The target was ATP synthase subunit delta from Bacteroidota: MNVAQRYAKSLLDLAIEQHIAELVYNDLLLINKILNENKDLCIVLQSPIIRNEKKEKIFSEIFAEYIQPLSLNFFTLLLRKSRIVIFKNIVKSYEDFYYEANNILCVNITTAQHFNESLLDKLQSKIHGFFPDKSLKFNENIDEEILGGFVVNFYDYMIDKSIRTKLIQARKQIMRKEYEKKY

The starting design was a 65-residue minibinder: MEEEEEEKESIEEIIRRLEERKKIIKELIEEVKKGGGKDSKPIVVFLKAKLVMIELKIEFLRRRQ

Computed backbone of the complex, before any changes:
């Protein structure tokens, strides 16, 4: 395991022991969101010139009323270790371990425009058929560059039924056919 | 008049504007809290982050005086 995975696993194990794994997960998402929206805050928390006691006070004033004590103590540890730069990786690793521990399958669906409810239900049923013991969590994304159709990602699998991919495949067939005729 | 006195007056003007922004943000925080609910939490925390950053800017400027 890399450094971020070690931190995330240790935090998750403690959070599970305290029965607050989901609350801590939501805290990490909140902190990550706020840091992404306030780059100056990130700079302050990473600054080698600012004392750790000051950084801890700043962080606590913003977050302490709204997050679990375990989440607060964990971030304080990161401040003392000067490891804020890997915080995003820690959040991702925690999410992965958290979903694994709760038997949740995260399914990313990308379309060119918003799903209709009927399509979502059909995809859910099909995927659930392959993984009947999993709870499914769908993340919907819109990417107009796929032109149409859909792309589904889960675990290390990808099902690409996009118009973009069909056009790429068609172009490859045309180019190969022209080369073969020429020779 | 020396440059120090003119710089000090300019710094005081900047601090005054930052104090006005603080007041507005504090009022916004209270309005969002009155709305309540689950959706208010990320907004309140975002506003508190802005407030703390303004306080740090004021502290920095006052140390230069």
């Amino acid at each position: 395991m890399n450094v971020a995975q070690r931190y995330a696993k240790s935090l998750l194990d403690l959070a599970i022991e305290q029965h607050i794994a989901e609350l801590v997960y939501n805290d990490l998402l909140l902190i990550n969101k706020i840091l992404n929206e306030n780059k100056d805050l990130c700079i302050v928390l990473q600054s080698p010139i600012i004392r750790n006691e000051k950084k801890e006070k700043i962080f606590s004033e913003i977050f302490a009323e709204y997050i679990q004590p375990l989440s607060l103590n964990f971030f304080t540890l990161l401040l003392r270790k000067s490891r804020i730069v890997i915080f995003k990786n820690i959040v991702k690793s925690y999410e992965d371990f958290y979903y694994e521990a709760n038997n949740i399958l995260c399914v990313n669906i990308t379309t060119a425009q918003h799903f209709n409810e009927s399509l979502l239900d059909k995809l859910q049923s099909k995927i659930h058929g392959f993984f009947p013991d999993k709870s499914l969590k769908f993340n919907e994304n819109i990417d107009e560059e796929i032109l149409g159709g859909f792309v589904v990602n889960f675990y290390d699998y990808m099902i690409d039924k996009s118009i973009r991919t069909k056009l790429i495949q068609a172009r490859k067939q045309i180019m190969r056919k022209e080369y073969e005729k020429k020779y | 008049m020396e440059e120090e006195e003119e710089e000090k007056e300019s710094i005081e003007e900047i601090i005054r504007r930052l104090e006005e922004r603080k007041k507005i943000i504090k009022e916004l925080i209270e309005e969002v809290k009155k709305g309540g609910g689950k959706d208010s939490k990320p907004i309140v925390v975002f506003l508190k982050a802005k407030l703390v950053m303004i306080e740090l800017k004021i502290e920095f400027l006052r140390r230069r005086q």

The site was largely helical, with the target's hydrophobic L30, I34, L41, V44, I58, I62, F63 and Y66 bordered by polar residues such as N38, D40, K54, E61 and E65. The binder met it with its second helix. All structures and binding effects described here were computed rather than measured. Each candidate was compared with the template, the best design up to that point.

The first candidate combined P42V and M53K. The binder's P42 had grazed the target's L30, K33 and I34, while M53 had rested on the target's D40, L41 and V44. It came out behind in the prediction. The valine touched the target's K33, and the lysine bonded to N38 and D40 but left L41 and V44. The polar gains may not have repaid that lost hydrophobic packing.

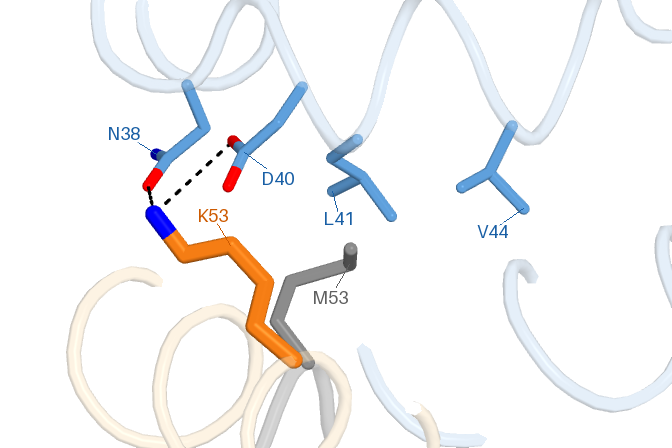
M53K beside the target's N38, D40, L41 and V44, with the old side chain gray, the new one orange and target residues blue. The close-ups each come from a single predicted structure, whose polar contacts are dashed; a bond that most other predictions lack is treated as absent in the text.

K41Y and V44A changed two binder residues that lay against the target's Y66, with K41 also hydrogen-bonding to its backbone. The pair was predicted to bind more weakly. Both replacements still touched Y66, but the hydrogen bond disappeared, as did the salt bridge from the binder's K48 to E65. Either loss could have mattered.

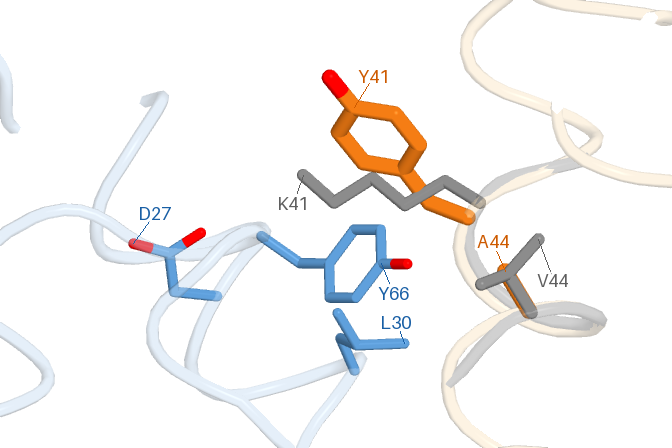
K41Y and V44A near the target's D27, L30 and Y66.

Next came F46Y, K48R and E59Y. F46 had leaned on the target's E37, while K48 and E59 had formed salt bridges with E65 and K54. This candidate scored far below the template. Y46 stayed on E37, R48 turned to the target's Y66 and E61 backbone, and Y59 found no stable partner. Losing both charge pairs was a plausible cause.

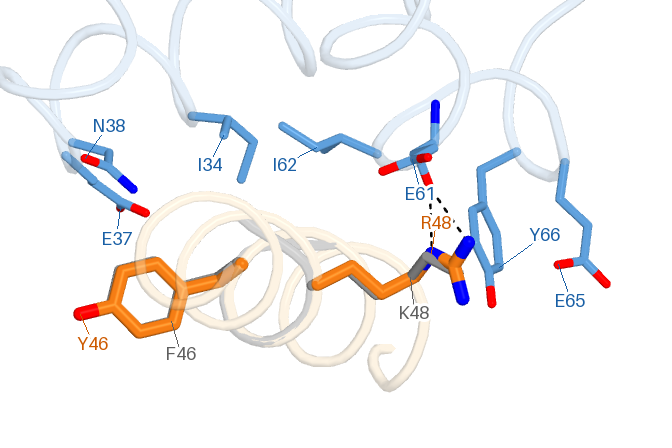
K48R and F46Y with the target's E37, E61, E65 and Y66.

K41R, F46L and V52D altered the binder's contacts with Y66, with E37, and with I58, E61 and I62, respectively. The combination was predicted to be strongly deleterious, and no reliable binding arrangement emerged. Aspartate was a natural suspect, since it would put a negative charge against two isoleucines and a glutamate.

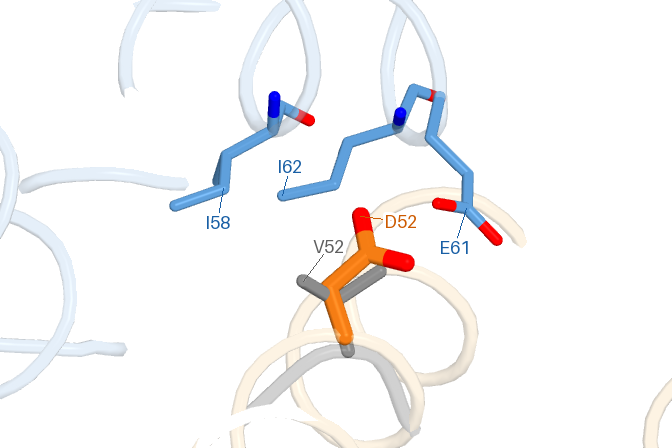
V52D, laid onto the template's pose, beside the target's I58, E61 and I62.

K48I and E59W replaced the binder's partners for the target's E65 and K54 with hydrophobic residues. The candidate underperformed in silico. I48 settled against Y66, but W59 made no lasting contact and the binder's V52 lost I58. Greasy side chains apparently made poor substitutes for complementary charges here.

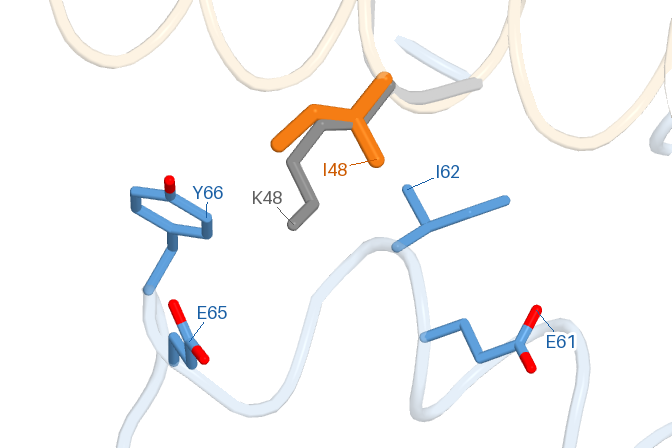
K48I near the target's E61, I62, E65 and Y66.

V45M, F46Y and E55P were tried together. V45 had nestled among the target's L30, I34, F63 and Y66, F46 had touched E37, and E55 had sat near the like-charged E61. The result fell far behind in the prediction. M45 added I62 and Y46 added N38, but the binder's A49 and L56 lost I62 and I58. Proline, which lacks the amide hydrogen needed within a helix, may have distorted the binding helix.

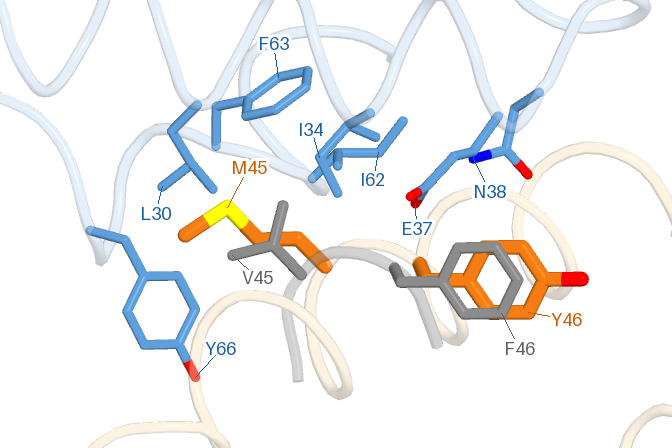
V45M and F46Y among the target's L30, I34, E37, N38, I62, F63 and Y66.

Another candidate paired F46Y, at the contact with E37, with A49V, where alanine had touched the target's I62. It scored below the template. V49 reached N38 and L41 as well, yet Y46 left E37 and the binder's K50, V52 and M53 each lost a contact. The larger valine may have nudged its neighbors away from the target.

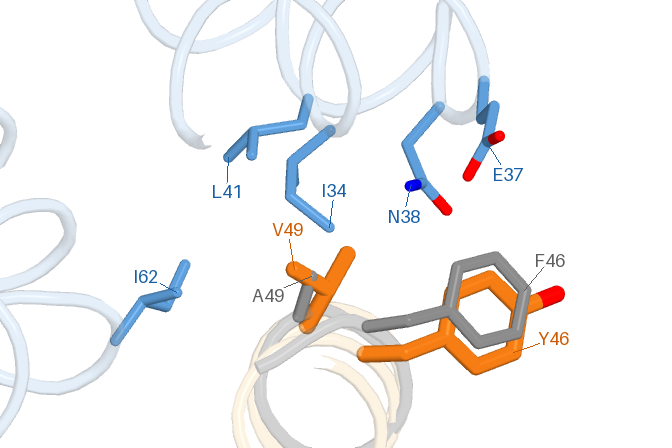
A49V and F46Y with the target's I34, E37, N38, L41 and I62.

P42S, F46M and L56R changed the light contact around the target's L30, the contact with E37, and the leucine lying on the target's V44 and I58. Predicted binding was much weaker, and the complex could not be modelled with confidence. Arginine probably suited leucine's hydrophobic patch poorly, although its effect was not isolated.

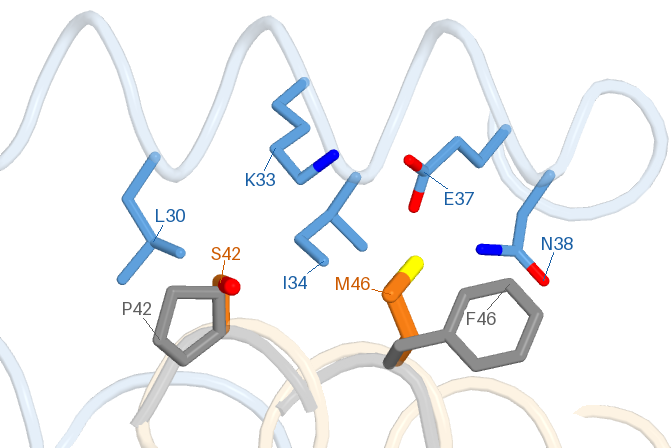
P42S and F46M, laid onto the template's pose, near the target's L30, K33, I34 and E37.

K33L, V45Y and L56M followed. The binder's K33, in its first helix, had only brushed Y66, whereas V45 and L56 had both occupied hydrophobic patches. The candidate underperformed badly in silico, leaving its placement uncertain. Tyrosine may have been too large for the space enclosed by the target's L30, I34, F63 and Y66.

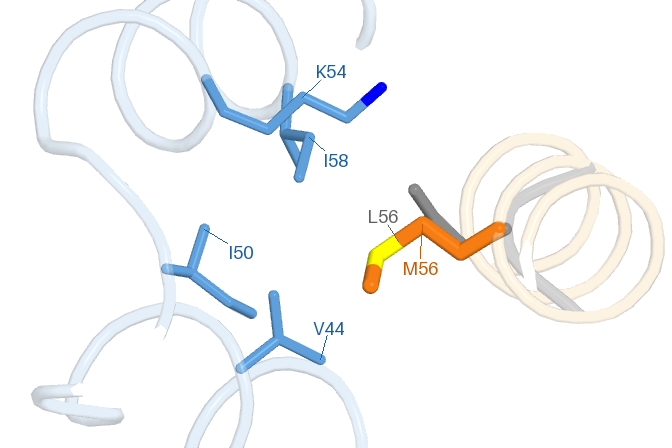
L56M, laid onto the template's pose, beside the target's V44, I50, K54 and I58.

A49L and E59L put leucines in place of the alanine against the target's I62 and the glutamate paired with K54. The pair scored far below the template and gave no dependable model of the complex. Crowding at position 49 would fit the earlier valine result, though leucine at 59 also could not form a salt bridge.

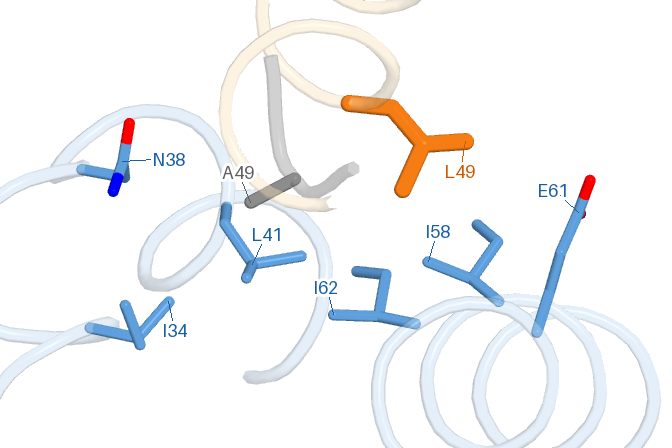
A49L amid the target's I34, N38, L41 and I62.

P42T and E55K changed the proline that skimmed the target's L30, K33 and I34 and the glutamate near E61. This candidate was predicted to bind more tightly and became the template. T42 packed against the target's L30 and K33, and K55 formed a salt bridge with E61, although the binder's K50 lost its hydrogen bond to N38. Turning repulsion into attraction probably helped, but the two mutations were not tested separately.

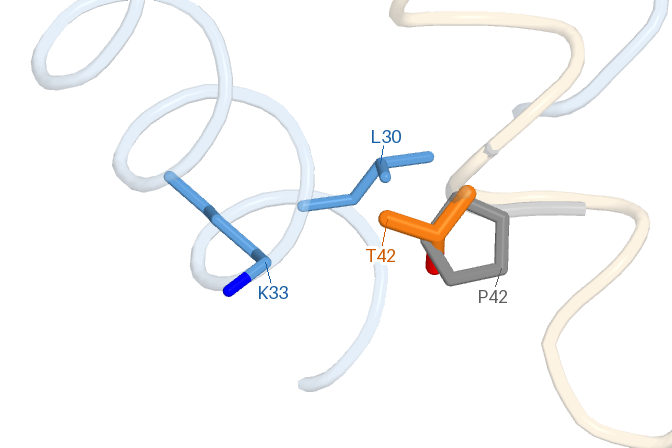
P42T beside the target's L30 and K33.

I24M, F46Y and M53I were then added. The binder's I24 had no regular target contact, F46 now lay on I34 and E37, and M53 on the target's D40, L41 and V44. The candidate came out ahead in the prediction, and all three were carried into the new template. M24 remained off the interface, Y46 only grazed its partners, and I53 kept D40 and L41 but not V44. These sparser contacts did not explain the gain.

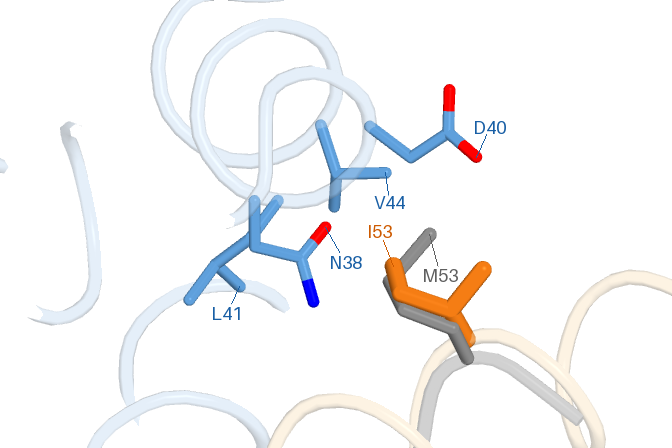
M53I with the target's N38, D40, L41 and V44.

E30A, S40A and V44I changed two binder residues without persistent target contacts and the valine on Y66. Together they were predicted to be about neutral, and the template stood. I44 still touched Y66 and neither alanine engaged the target, suggesting that this position could accept an extra methyl group.

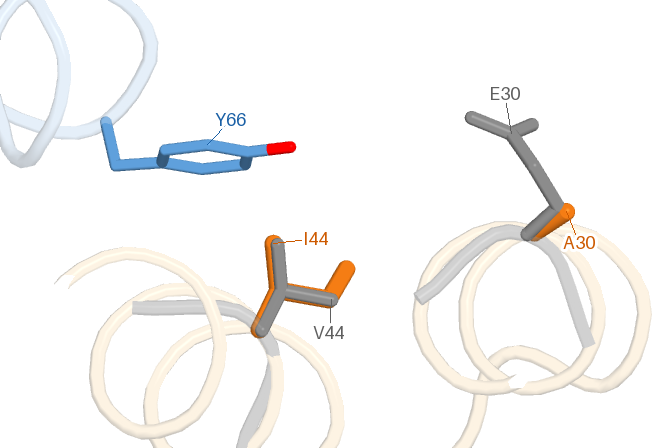
V44I and E30A, shown with the target's Y66.

V44I reappeared with E6L and K50I. The binder's E6 had been off the interface, V44 on Y66, and K50 just within reach of N38. This candidate scored below the template. The mutated positions kept similar contacts, but the binder's V45 lost L30, and K48 traded Y66 for a hydrogen bond to E61's backbone. Since V44I had seemed tolerated, suspicion fell on the other two.

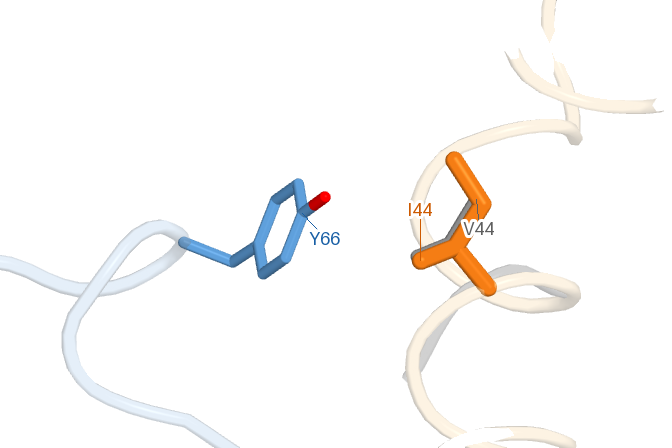
V44I against the target's Y66.

K41V and E59Y replaced the binder residues bonded to the target's Y66 backbone and to K54. Binding was predicted to weaken. V41 still touched Y66 but its side chain could not hydrogen-bond, and Y59 again had no regular partner. The result suggested that these polar links at opposite ends of the interface were worth keeping.

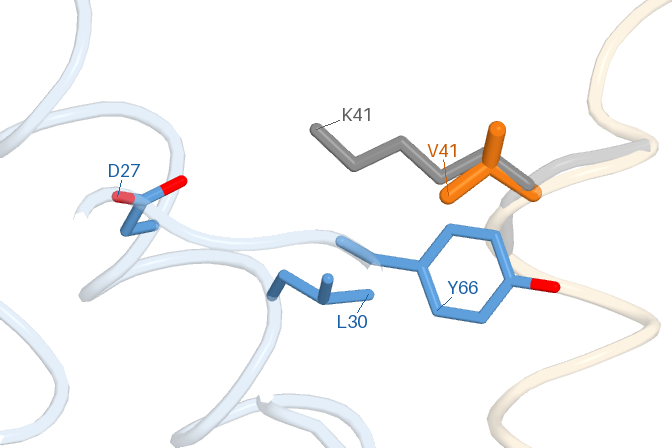
K41V near the target's D27, L30 and Y66.

A49L, I53N and L56Y altered the binder's packing against the target's I62, against D40 and L41, and against V44 and I58. The set was predicted to be highly deleterious and yielded no trustworthy arrangement. Two bulkier side chains and a polar one probably disrupted the fit of this hydrophobic stretch.

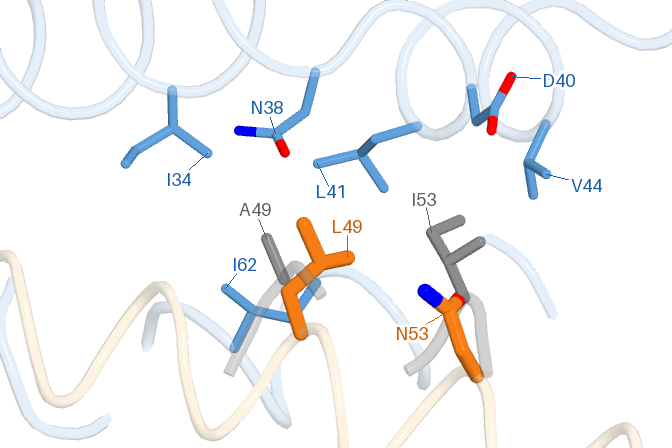
A49L and I53N among the target's N38, D40, L41, V44 and I62.

I14T and K50I changed a binder residue away from the interface and the lysine that brushed N38. The candidate underperformed in silico. T14 stayed clear of the target, I50 remained marginal, and the binder's Y46 gained packing on I34, so the contacts offered no explanation. Both candidates carrying K50I had fallen behind, hinting that lysine suited this polar edge better.

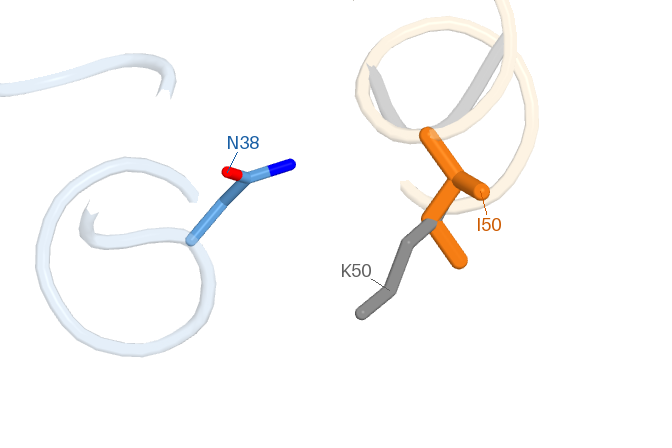
K50I beside the target's N38.

The best design overall carried I24M, P42T, F46Y, M53I and E55K. It scored far above the starting design, and its interface was predicted with confidence: MEEEEEEKESIEEIIRRLEERKKMIKELIEEVKKGGGKDSKTIVVYLKAKLVIIKLKIEFLRRRQ

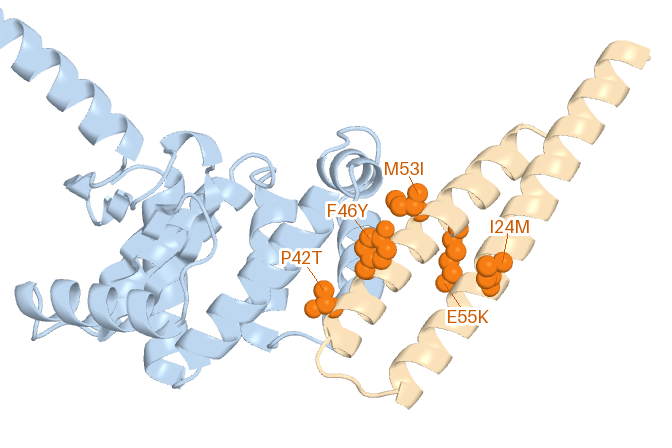
The final complex, with the target pale blue, the binder pale orange and side chains that differ from the start as orange spheres.

Although mutations were always tested in groups, the predictions favored a consistent pattern: a helix with a closely fitted hydrophobic face. On the binder, that meant V45 among the target's L30, I34, F63 and Y66, a small A49 against I62, V52 over I58 and I62, I53 on L41, and L56 on the target's V44 and I58. At the margins, threonine suited position 42, and valine or isoleucine suited 44.

Around that face, the predictions favored complementary polar groups: the binder's K48 for E65, K55 for E61, E59 for K54, and K41 for the backbone of Y66, with lysine retained at 50. They argued against extra bulk at 45 or 49, charged or polar residues at 52, 53 or 56, proline in the middle of the binding helix, and trading the flanking salt bridges for hydrophobic side chains.